Biochemist: The target is a YozE family protein from Streptomyces.

Target sequence: MSEWLAAFAGESSAIGDLARDAAADPGWPQGPHELGVFREHVEDQGAVEAALEGLEQAWEQYEVWS

Starting antibody Fv, each chain numbered sequentially: VH: DVKLVESGGGLVKLGGSLKLSCAASGFTVNNYIMSWVRQTPEKRLELVAVIMAGITVTYYPDTVKGRFTISRDNAQNTLYLQMSSLKSEDTALYYCARKSRVNGILEEYWGQGTTLTVSS VL: DVVMTQTPLSLPVSLGDQASISCRSSQSLVDDDGNTNVHWYLQKPGQSPKLLIYKVSNRASGVPDRFSGSGSGTDFTLKISRVEAEDLGVYFCSQVRGLSMTFGGGTKLEIK

Structure prediction before any mutation:
Amino acid sequence: MSEWLAAFAGESSAIGDLARDAAADPGWPQGPHELGVFREHVEDQGAVEAALEGLEQAWEQYEVWS
Amino acid sequence: DVKLVESGGGLVKLGGSLKLSCAASGFTVNNYIMSWVRQTPEKRLELVAVIMAGITVTYYPDTVKGRFTISRDNAQNTLYLQMSSLKSEDTALYYCARKSRVNGILEEYWGQGTTLTVSS
Amino acid sequence: DVVMTQTPLSLPVSLGDQASISCRSSQSLVDDDGNTNVHWYLQKPGQSPKLLIYKVSNRASGVPDRFSGSGSGTDFTLKISRVEAEDLGVYFCSQVRGLSMTFGGGTKLEIK
Repeated sequence: MSEWLAAFAGESSAIGDLARDAAADPGWPQGPHELGVFREHVEDQGAVEAALEGLEQAWEQYEVWS
Repeated sequence: DVKLVESGGGLVKLGGSLKLSCAASGFTVNNYIMSWVRQTPEKRLELVAVIMAGITVTYYPDTVKGRFTISRDNAQNTLYLQMSSLKSEDTALYYCARKSRVNGILEEYWGQGTTLTVSS
Repeated sequence: DVVMTQTPLSLPVSLGDQASISCRSSQSLVDDDGNTNVHWYLQKPGQSPKLLIYKVSNRASGVPDRFSGSGSGTDFTLKISRVEAEDLGVYFCSQVRGLSMTFGGGTKLEIK
């Protein structure tokens, strides 16, 4: 997920903001995880609905492409 | 029914330019991850471009980066590959493809391909 | 870049035989989420490639259960339990890492 999100760091949208925040977050979940772990982490950081939707879209595209 | 039809291939001189089209029917191009894959005369397969669903995130391998551009026209429901500075190693059959997941199962649809020949 | 090496290049078989095709990667294909994104395609004569197996061992829609995939790390195998005439063609493995995708060189399954 961290490697995948880096592809979006150039976007000027909620998914781009999420990608940049994840890259700067020392607490970002590492190792084998499912979407739920990442969603819970982002929620615990006080994320707004747009950031959660961006995460879900990034995860879906990771699962389809990869 | 999902259908992809590539067109625009032909004979082009070294250093030339050409734009390939992939006309899509049965689905909205913008909703899916779309890619271009080429098959060389030696029958090797190579990804040359991919564009993410609904956004402008793209990827190109180093062999074509800076020379090829993938794009979509949502009004015409068509995927494009703009190619420039063409080299002899770009001679290939070019496919467009859709990747998707339906009920947890991955699916891929490929067109028939369009041939680019780069002559010296 | 990840290199995928297929063996053999050509696999002559009789109908009803078991066939086995190997694919090896230049590095481990386990990504940072623990997934292994290795896929198998069949290209029949005069056709575009068709997805057979995705993520090592999952059959794509409509693929008969005589096709199976296995492997881990760097070593992957496609098996056909009983070859039928419709199985003839060129088989490709592929891997995806991030946005990058690379293919093996292909294995031609043909009647001897």

Structural biologist: All structures and binding outcomes here are computed predictions, not measurements.

Biochemist: How does the variant with light K55E, G98Y and S100A fare against the starting design?

Structural biologist: It is predicted to fare worse. In CDR-L3, light Y98 gains a hydrogen bond to target E3, while light A100 makes no steady contact. In CDR-L2, light E55 loses lysine's bond to the target E63 backbone, and heavy R101 loses its salt bridges to target E60 and E63. Added negative charge may suit this acidic patch poorly.

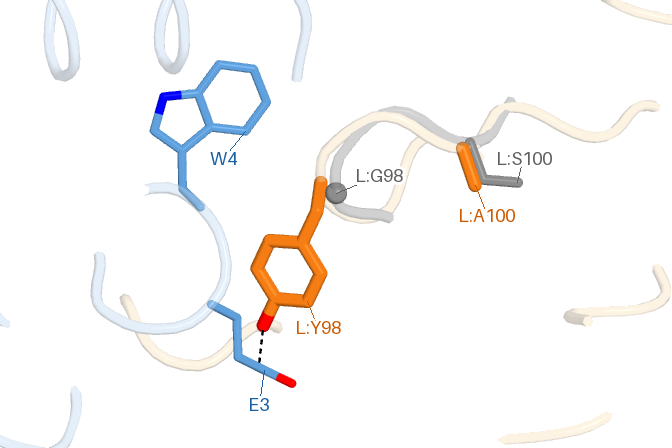
Light G98Y and S100A near target E3 and W4, with old side chains gray, new ones orange and target residues blue. Dashes in these pictures mark polar contacts in a single prediction; the description keeps to bonds found in a majority of the models.

Biochemist: Should light N35R, in CDR-L1, go into affinity maturation?

Structural biologist: It is optional; predicted binding is about unchanged, so the starting design stays. Arginine trades a hydrogen bond to target Y62 for salt bridges with E34 and E63 and packing on W59 and Y62. The cost of burying charges may offset that gain.

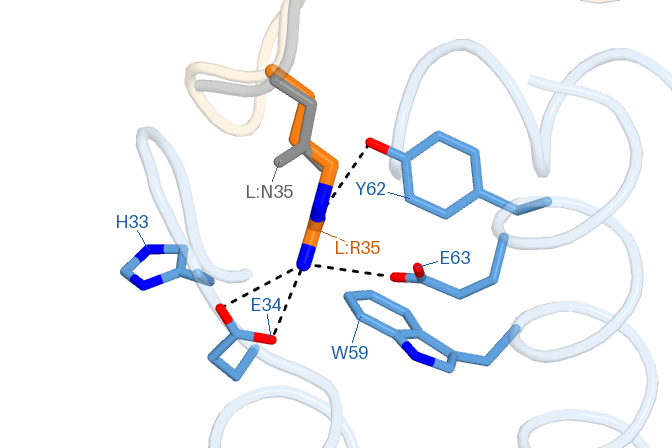
Light N35R with target H33, E34, W59, Y62 and E63.

Biochemist: Are light D32E, H39R, V96I and L99F together likely to harm binding?

Structural biologist: Yes, the prediction is worse. Light E32 and I96 keep their predecessors' contacts, and light R39 shifts its backbone bonding from target S66 to V64 and W65. Light F99 and heavy K99 both lose hydrogen bonds to target W65, suggesting that extra bulk unsettles the tryptophan.

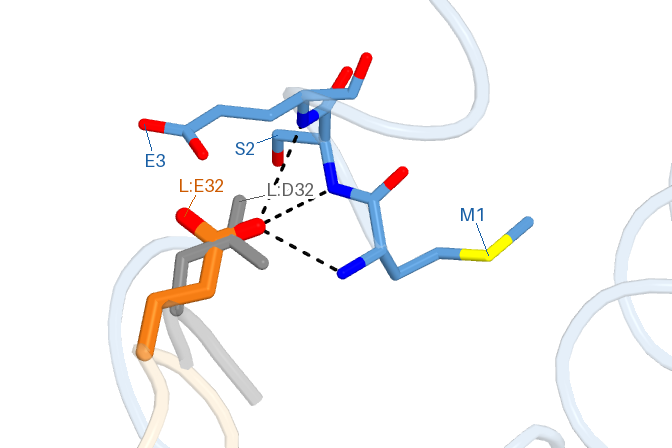
Light D32E beside target M1, S2 and E3.

Biochemist: Is the variant with heavy M52L, heavy K99R and light K55S predicted to bind better?

Structural biologist: No, it is predicted comparable and is not kept. Heavy L52 in CDR-H2 still rests against target W4, F8 and Q61. Heavy R99 in CDR-H3 adds contact with target V64, perhaps compensating as light S55 releases E63 and heavy R101 loses its salt bridges.

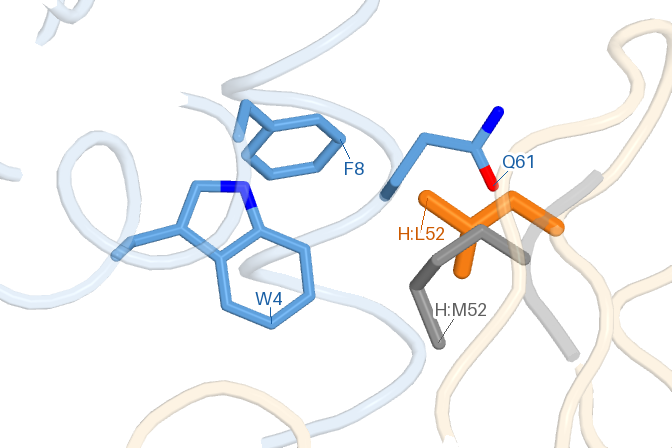
Heavy M52L with target W4, F8 and Q61.

Biochemist: How do heavy I33S, heavy K99R and light L99F fare?

Structural biologist: Far worse, in the prediction. Heavy I33 in CDR-H1 covers target Q61, V64 and W65, whereas serine only grazes V64. Light F99 reaches target F8, but both position 99 residues lose their bonds to the target W65 backbone. Lost hydrophobic cover is a plausible contributor.

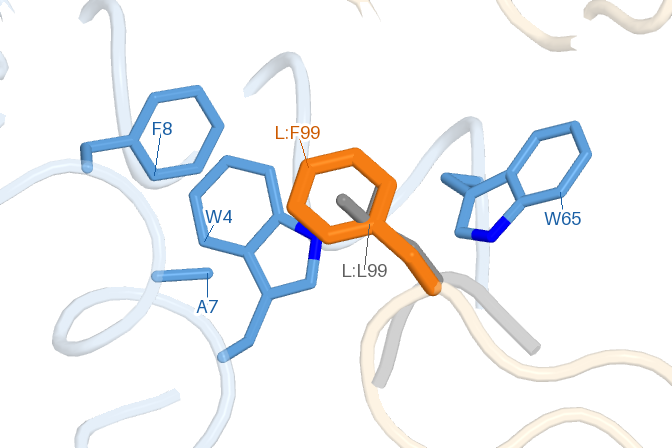
Light L99F with target W4, A7, F8 and W65.

Biochemist: Should light D33N, N35R and R97H go forward?

Structural biologist: Yes, they are predicted to improve binding, and this becomes the working design. Light N33 leaves target M1 and Y62 to bond with the H33 backbone and touch F38. Light R35 pairs with target E34 and E63, while light H97 gives up arginine's salt bridge to E3. Light N35R alone was neutral, so the gain seems to need one or both of its companions.

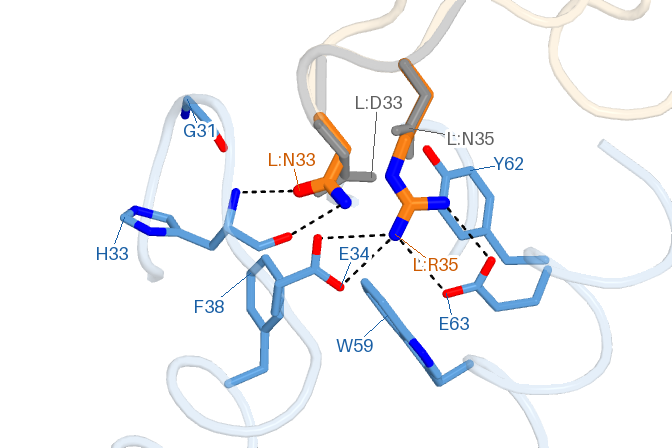
Light D33N and N35R near target H33, E34, F38, Y62 and E63.

Biochemist: Are heavy M52T and V57F with light D31V and D32R likely to be harmful?

Structural biologist: Yes, the prediction is far worse, with no reliable bound arrangement to interpret. In the working design, heavy M52 and V57 cover target F8, light D31 bonds to target Y62, and light D32 holds the target's N-terminal backbone, so separate anchors change at once.

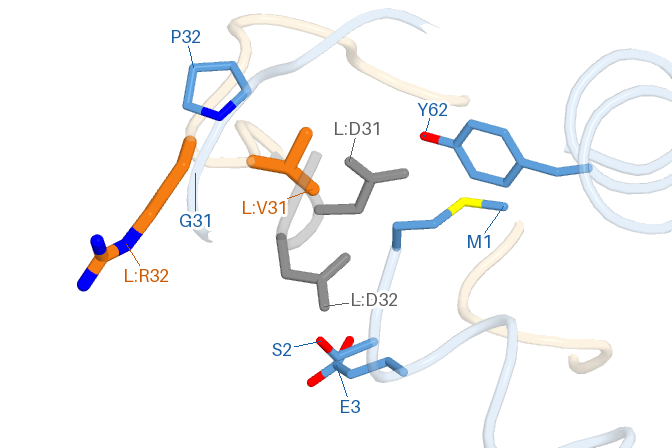
Light D32R and D31V, overlaid on the earlier design's pose, near target M1, S2, E3 and Y62.

Biochemist: Do heavy S100M and L106F with light D31I and D32Y make a better predicted binder?

Structural biologist: No, a far worse one. Heavy M100 still only brushes target V64, and heavy F106 adds packing on E63. Light I31 loses the bond to target Y62, and light Y32 exchanges backbone bonds to M1, S2 and E3 for aromatic packing, which apparently cannot replace those polar anchors.

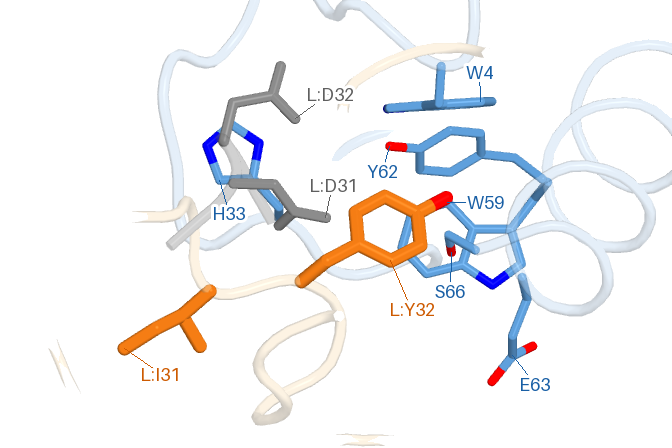
Light D32Y and D31I near target W4, H33, W59 and Y62, with the old binder overlaid on the new pose.

Biochemist: How does light G98V fare?

Structural biologist: It is predicted to fare better and joins the working design. Valine keeps the backbone bond to target W65 and adds packing against E3 and W4, probably filling space that glycine leaves empty. Light H97 also gains a hydrogen bond to target E3.

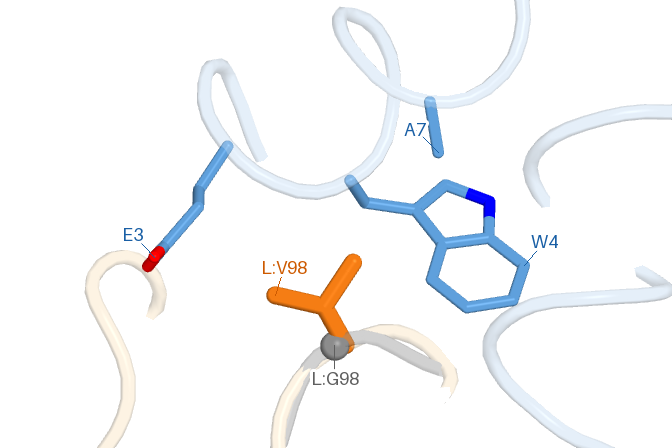
Light G98V with target E3, W4 and A7.

Biochemist: Should light R35I go into maturation?

Structural biologist: No, it is predicted to weaken binding. Isoleucine loses the salt bridges to target E34 and E63 and scarcely reaches Y62, while light N33 loses its bond to target H33. With asparagine and arginine comparable earlier, this position seems to prefer a polar side chain.

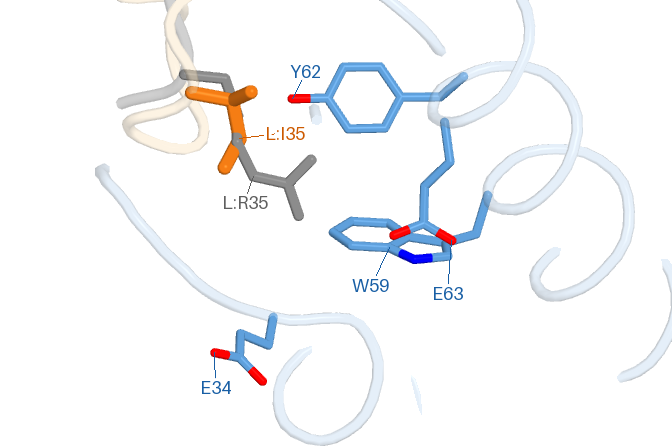
Light R35I with target E34, W59, Y62 and E63.

Biochemist: Are heavy I55L, T56S, V57T and S100N likely to hurt?

Structural biologist: No, they are predicted to help, and all enter the working design. In CDR-H2, heavy L55 extends its packing from target F8 and E11 to I15 and Q57. Heavy S56 preserves the bonds to target E11, and heavy T57 adds one while still touching F8. Heavy N100 remains peripheral. The CDR-H2 fit probably improves, though no substitution is isolated.

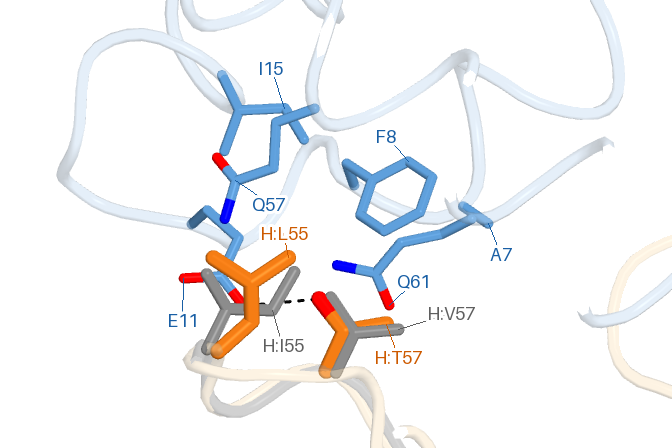
Heavy I55L and V57T near target F8, E11, I15 and Q57.

Biochemist: Is heavy T57Y predicted to bind better?

Structural biologist: No, far worse. Tyrosine packs against target A7, F8 and E11 and bonds to the A7 backbone, but heavy positions 56 and 57 both lose their hydrogen bonds to target E11. The ring appears too large to preserve that network.

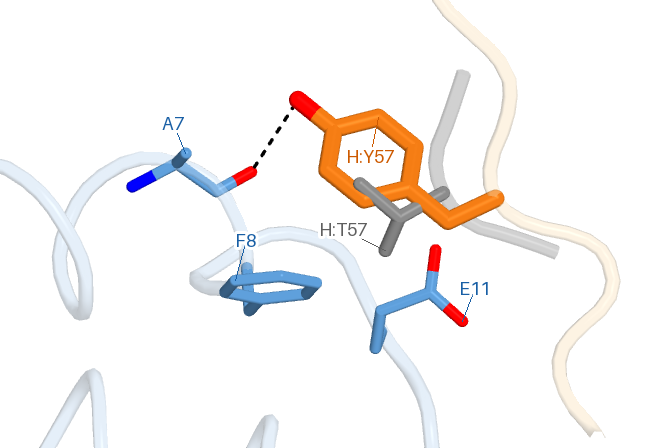
Heavy T57Y with target A7, F8 and E11.

Biochemist: How do heavy I33Y, heavy N100W and light K55Q fare?

Structural biologist: They are predicted to fare far worse. Heavy W100 gains packing on target E60 and V64, but heavy Y33 loses Q61 and light Q55 loses E63. Heavy S35 and L47 also part from target W65, suggesting a distorted pocket.

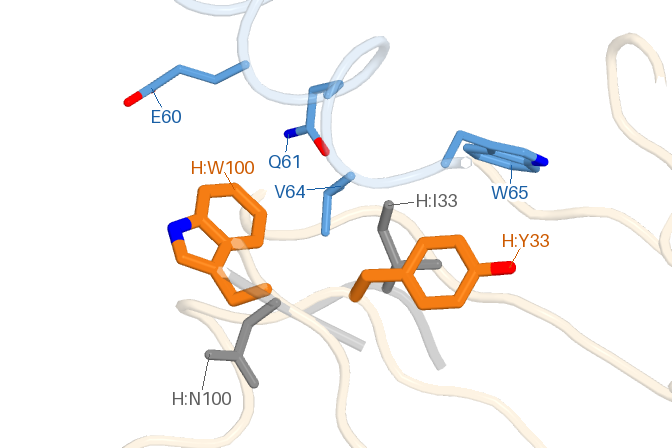
Heavy I33Y and N100W with target E60, Q61, V64 and W65.

Biochemist: Should heavy L106N with light G34I and M101L go forward?

Structural biologist: No, predicted binding declines. Light I34 finds no steady partner, and light L101 still touches target W65. Heavy N106 swaps packing on target V64 for a bond to the E63 backbone, and heavy R101 loses E60 and V64. A loosened CDR-H3 may be responsible.

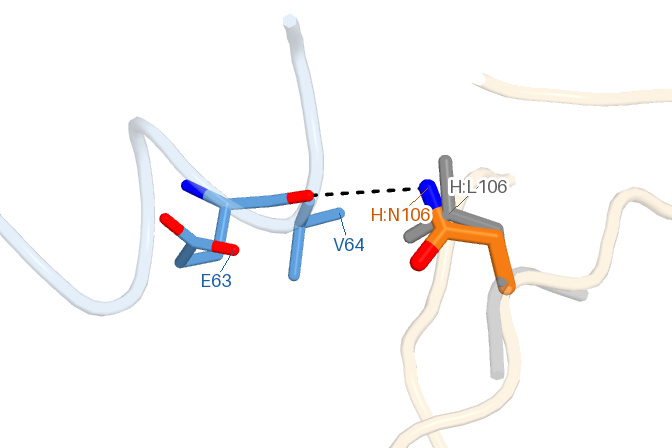
Heavy L106N with target E63 and V64.

Biochemist: Is light V98F likely to be harmful?

Structural biologist: Yes, it is predicted far worse. Phenylalanine touches the same target residues as valine, but light D32 loses its bonds to target S2 and E3, and light H97 loses its bond to E3. The ring probably crowds the target's N-terminus.

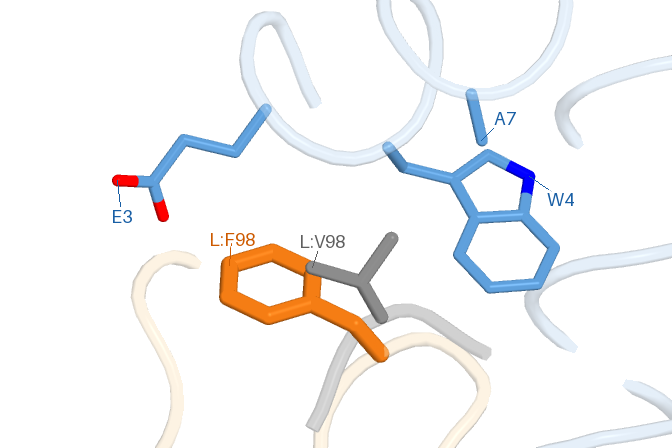
Light V98F with target E3, W4 and A7.

Biochemist: Do heavy S35W, S56D and R101F with light L99F make a better predicted binder?

Structural biologist: No, a worse one. Heavy W35 still contacts target W65, and light F99 adds F8. However, heavy D56 puts negative charge beside target E11, and heavy F101 forfeits the salt bridge to E60. Both plausibly weaken the electrostatic match.

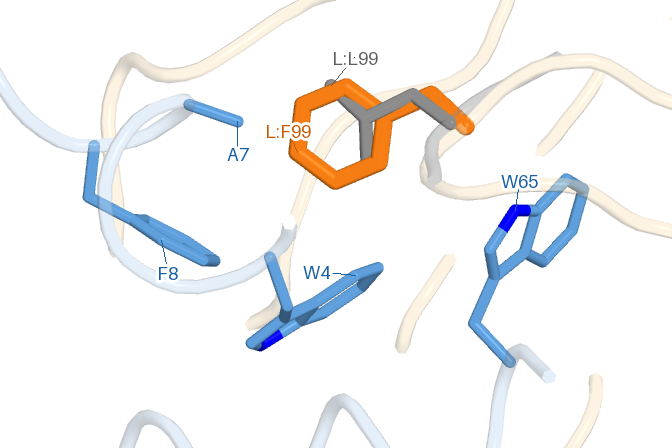
Light L99F with target W4, A7, F8 and W65.

Biochemist: How do heavy I33L, heavy K99R and light G34L fare?

Structural biologist: Far worse, as modelled. Heavy L33 keeps target W65 but loses Q61 and V64, light L34 makes no steady contact, and light D32 loses its bonds to target M1 and S2. Heavy R99 adds a bond to target V64 and appeared earlier in a neutral variant, so suspicion falls more on the leucines.

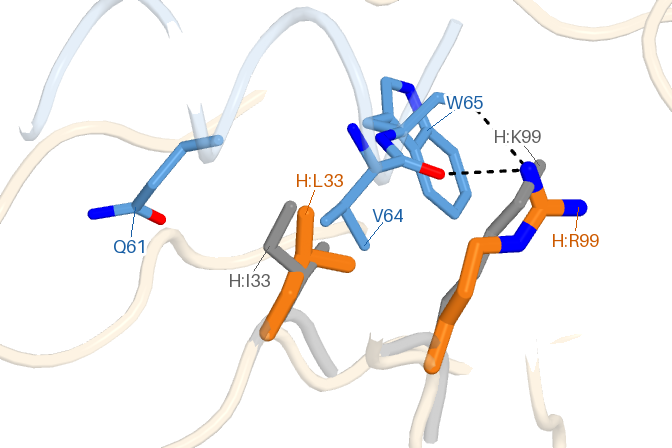
Heavy K99R and I33L with target Q61, V64 and W65.

Biochemist: Should heavy L55S with light R35N and V98G go into maturation?

Structural biologist: No, predicted binding falls sharply. Heavy S55 bonds to target E11 but abandons the packing around F8 and I15, and heavy S56 and T57 lose bonds to E11. Light N35 gives up the salt bridges, and light G98 loses the packing that helped on its own.

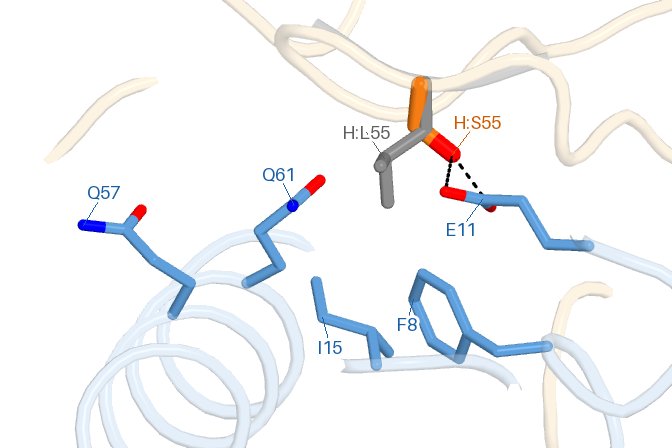
Heavy L55S with target F8, E11, I15, Q57 and Q61.

Biochemist: Which design is best overall?

Structural biologist: The one carrying heavy I55L, T56S, V57T and S100N with light D33N, N35R, R97H and G98V. It is predicted to bind far better than the start, with a confidently modelled interface.

Final sequence: VH: DVKLVESGGGLVKLGGSLKLSCAASGFTVNNYIMSWVRQTPEKRLELVAVIMAGLSTTYYPDTVKGRFTISRDNAQNTLYLQMSSLKSEDTALYYCARKNRVNGILEEYWGQGTTLTVSS VL: DVVMTQTPLSLPVSLGDQASISCRSSQSLVDDNGRTNVHWYLQKPGQSPKLLIYKVSNRASGVPDRFSGSGSGTDFTLKISRVEAEDLGVYFCSQVHVLSMTFGGGTKLEIK

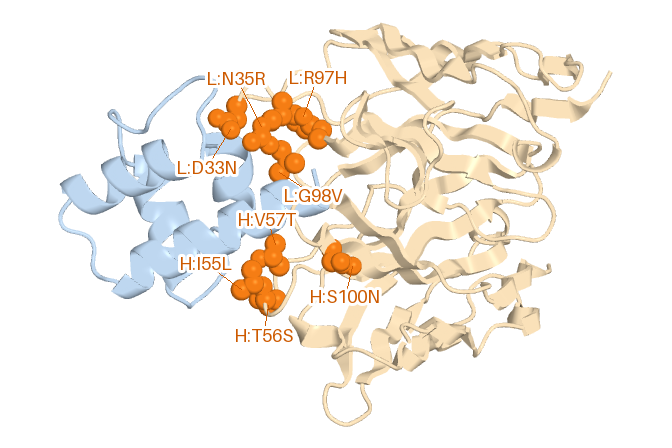
The final complex, with the target pale blue, the binder pale orange and side chains changed from the start as orange spheres.

Biochemist: What does this target want from a binder?

Structural biologist: The predictions favor a largely aliphatic pocket around target W65, including heavy I33, L47, V50 and M52 and light V96 and M101. Every variant replacing heavy I33 does far worse, though always alongside other substitutions. Target W4 and F8 suit moderate hydrophobic side chains, such as light V98 and L99 and heavy L55.

Around that core, the predictions favor small hydroxyl residues at heavy 56 and 57 for target E11, and positive charges at heavy 101 and light 35 and 55 for target E34, E60 and E63. Light D31 and D32 supply hydrogen bonds to target Y62 and the N-terminal backbone.

The predictions argue most clearly against aromatic rings at heavy 57 and light 98 and against isoleucine at light 35, and more tentatively against new acids beside the target's glutamates.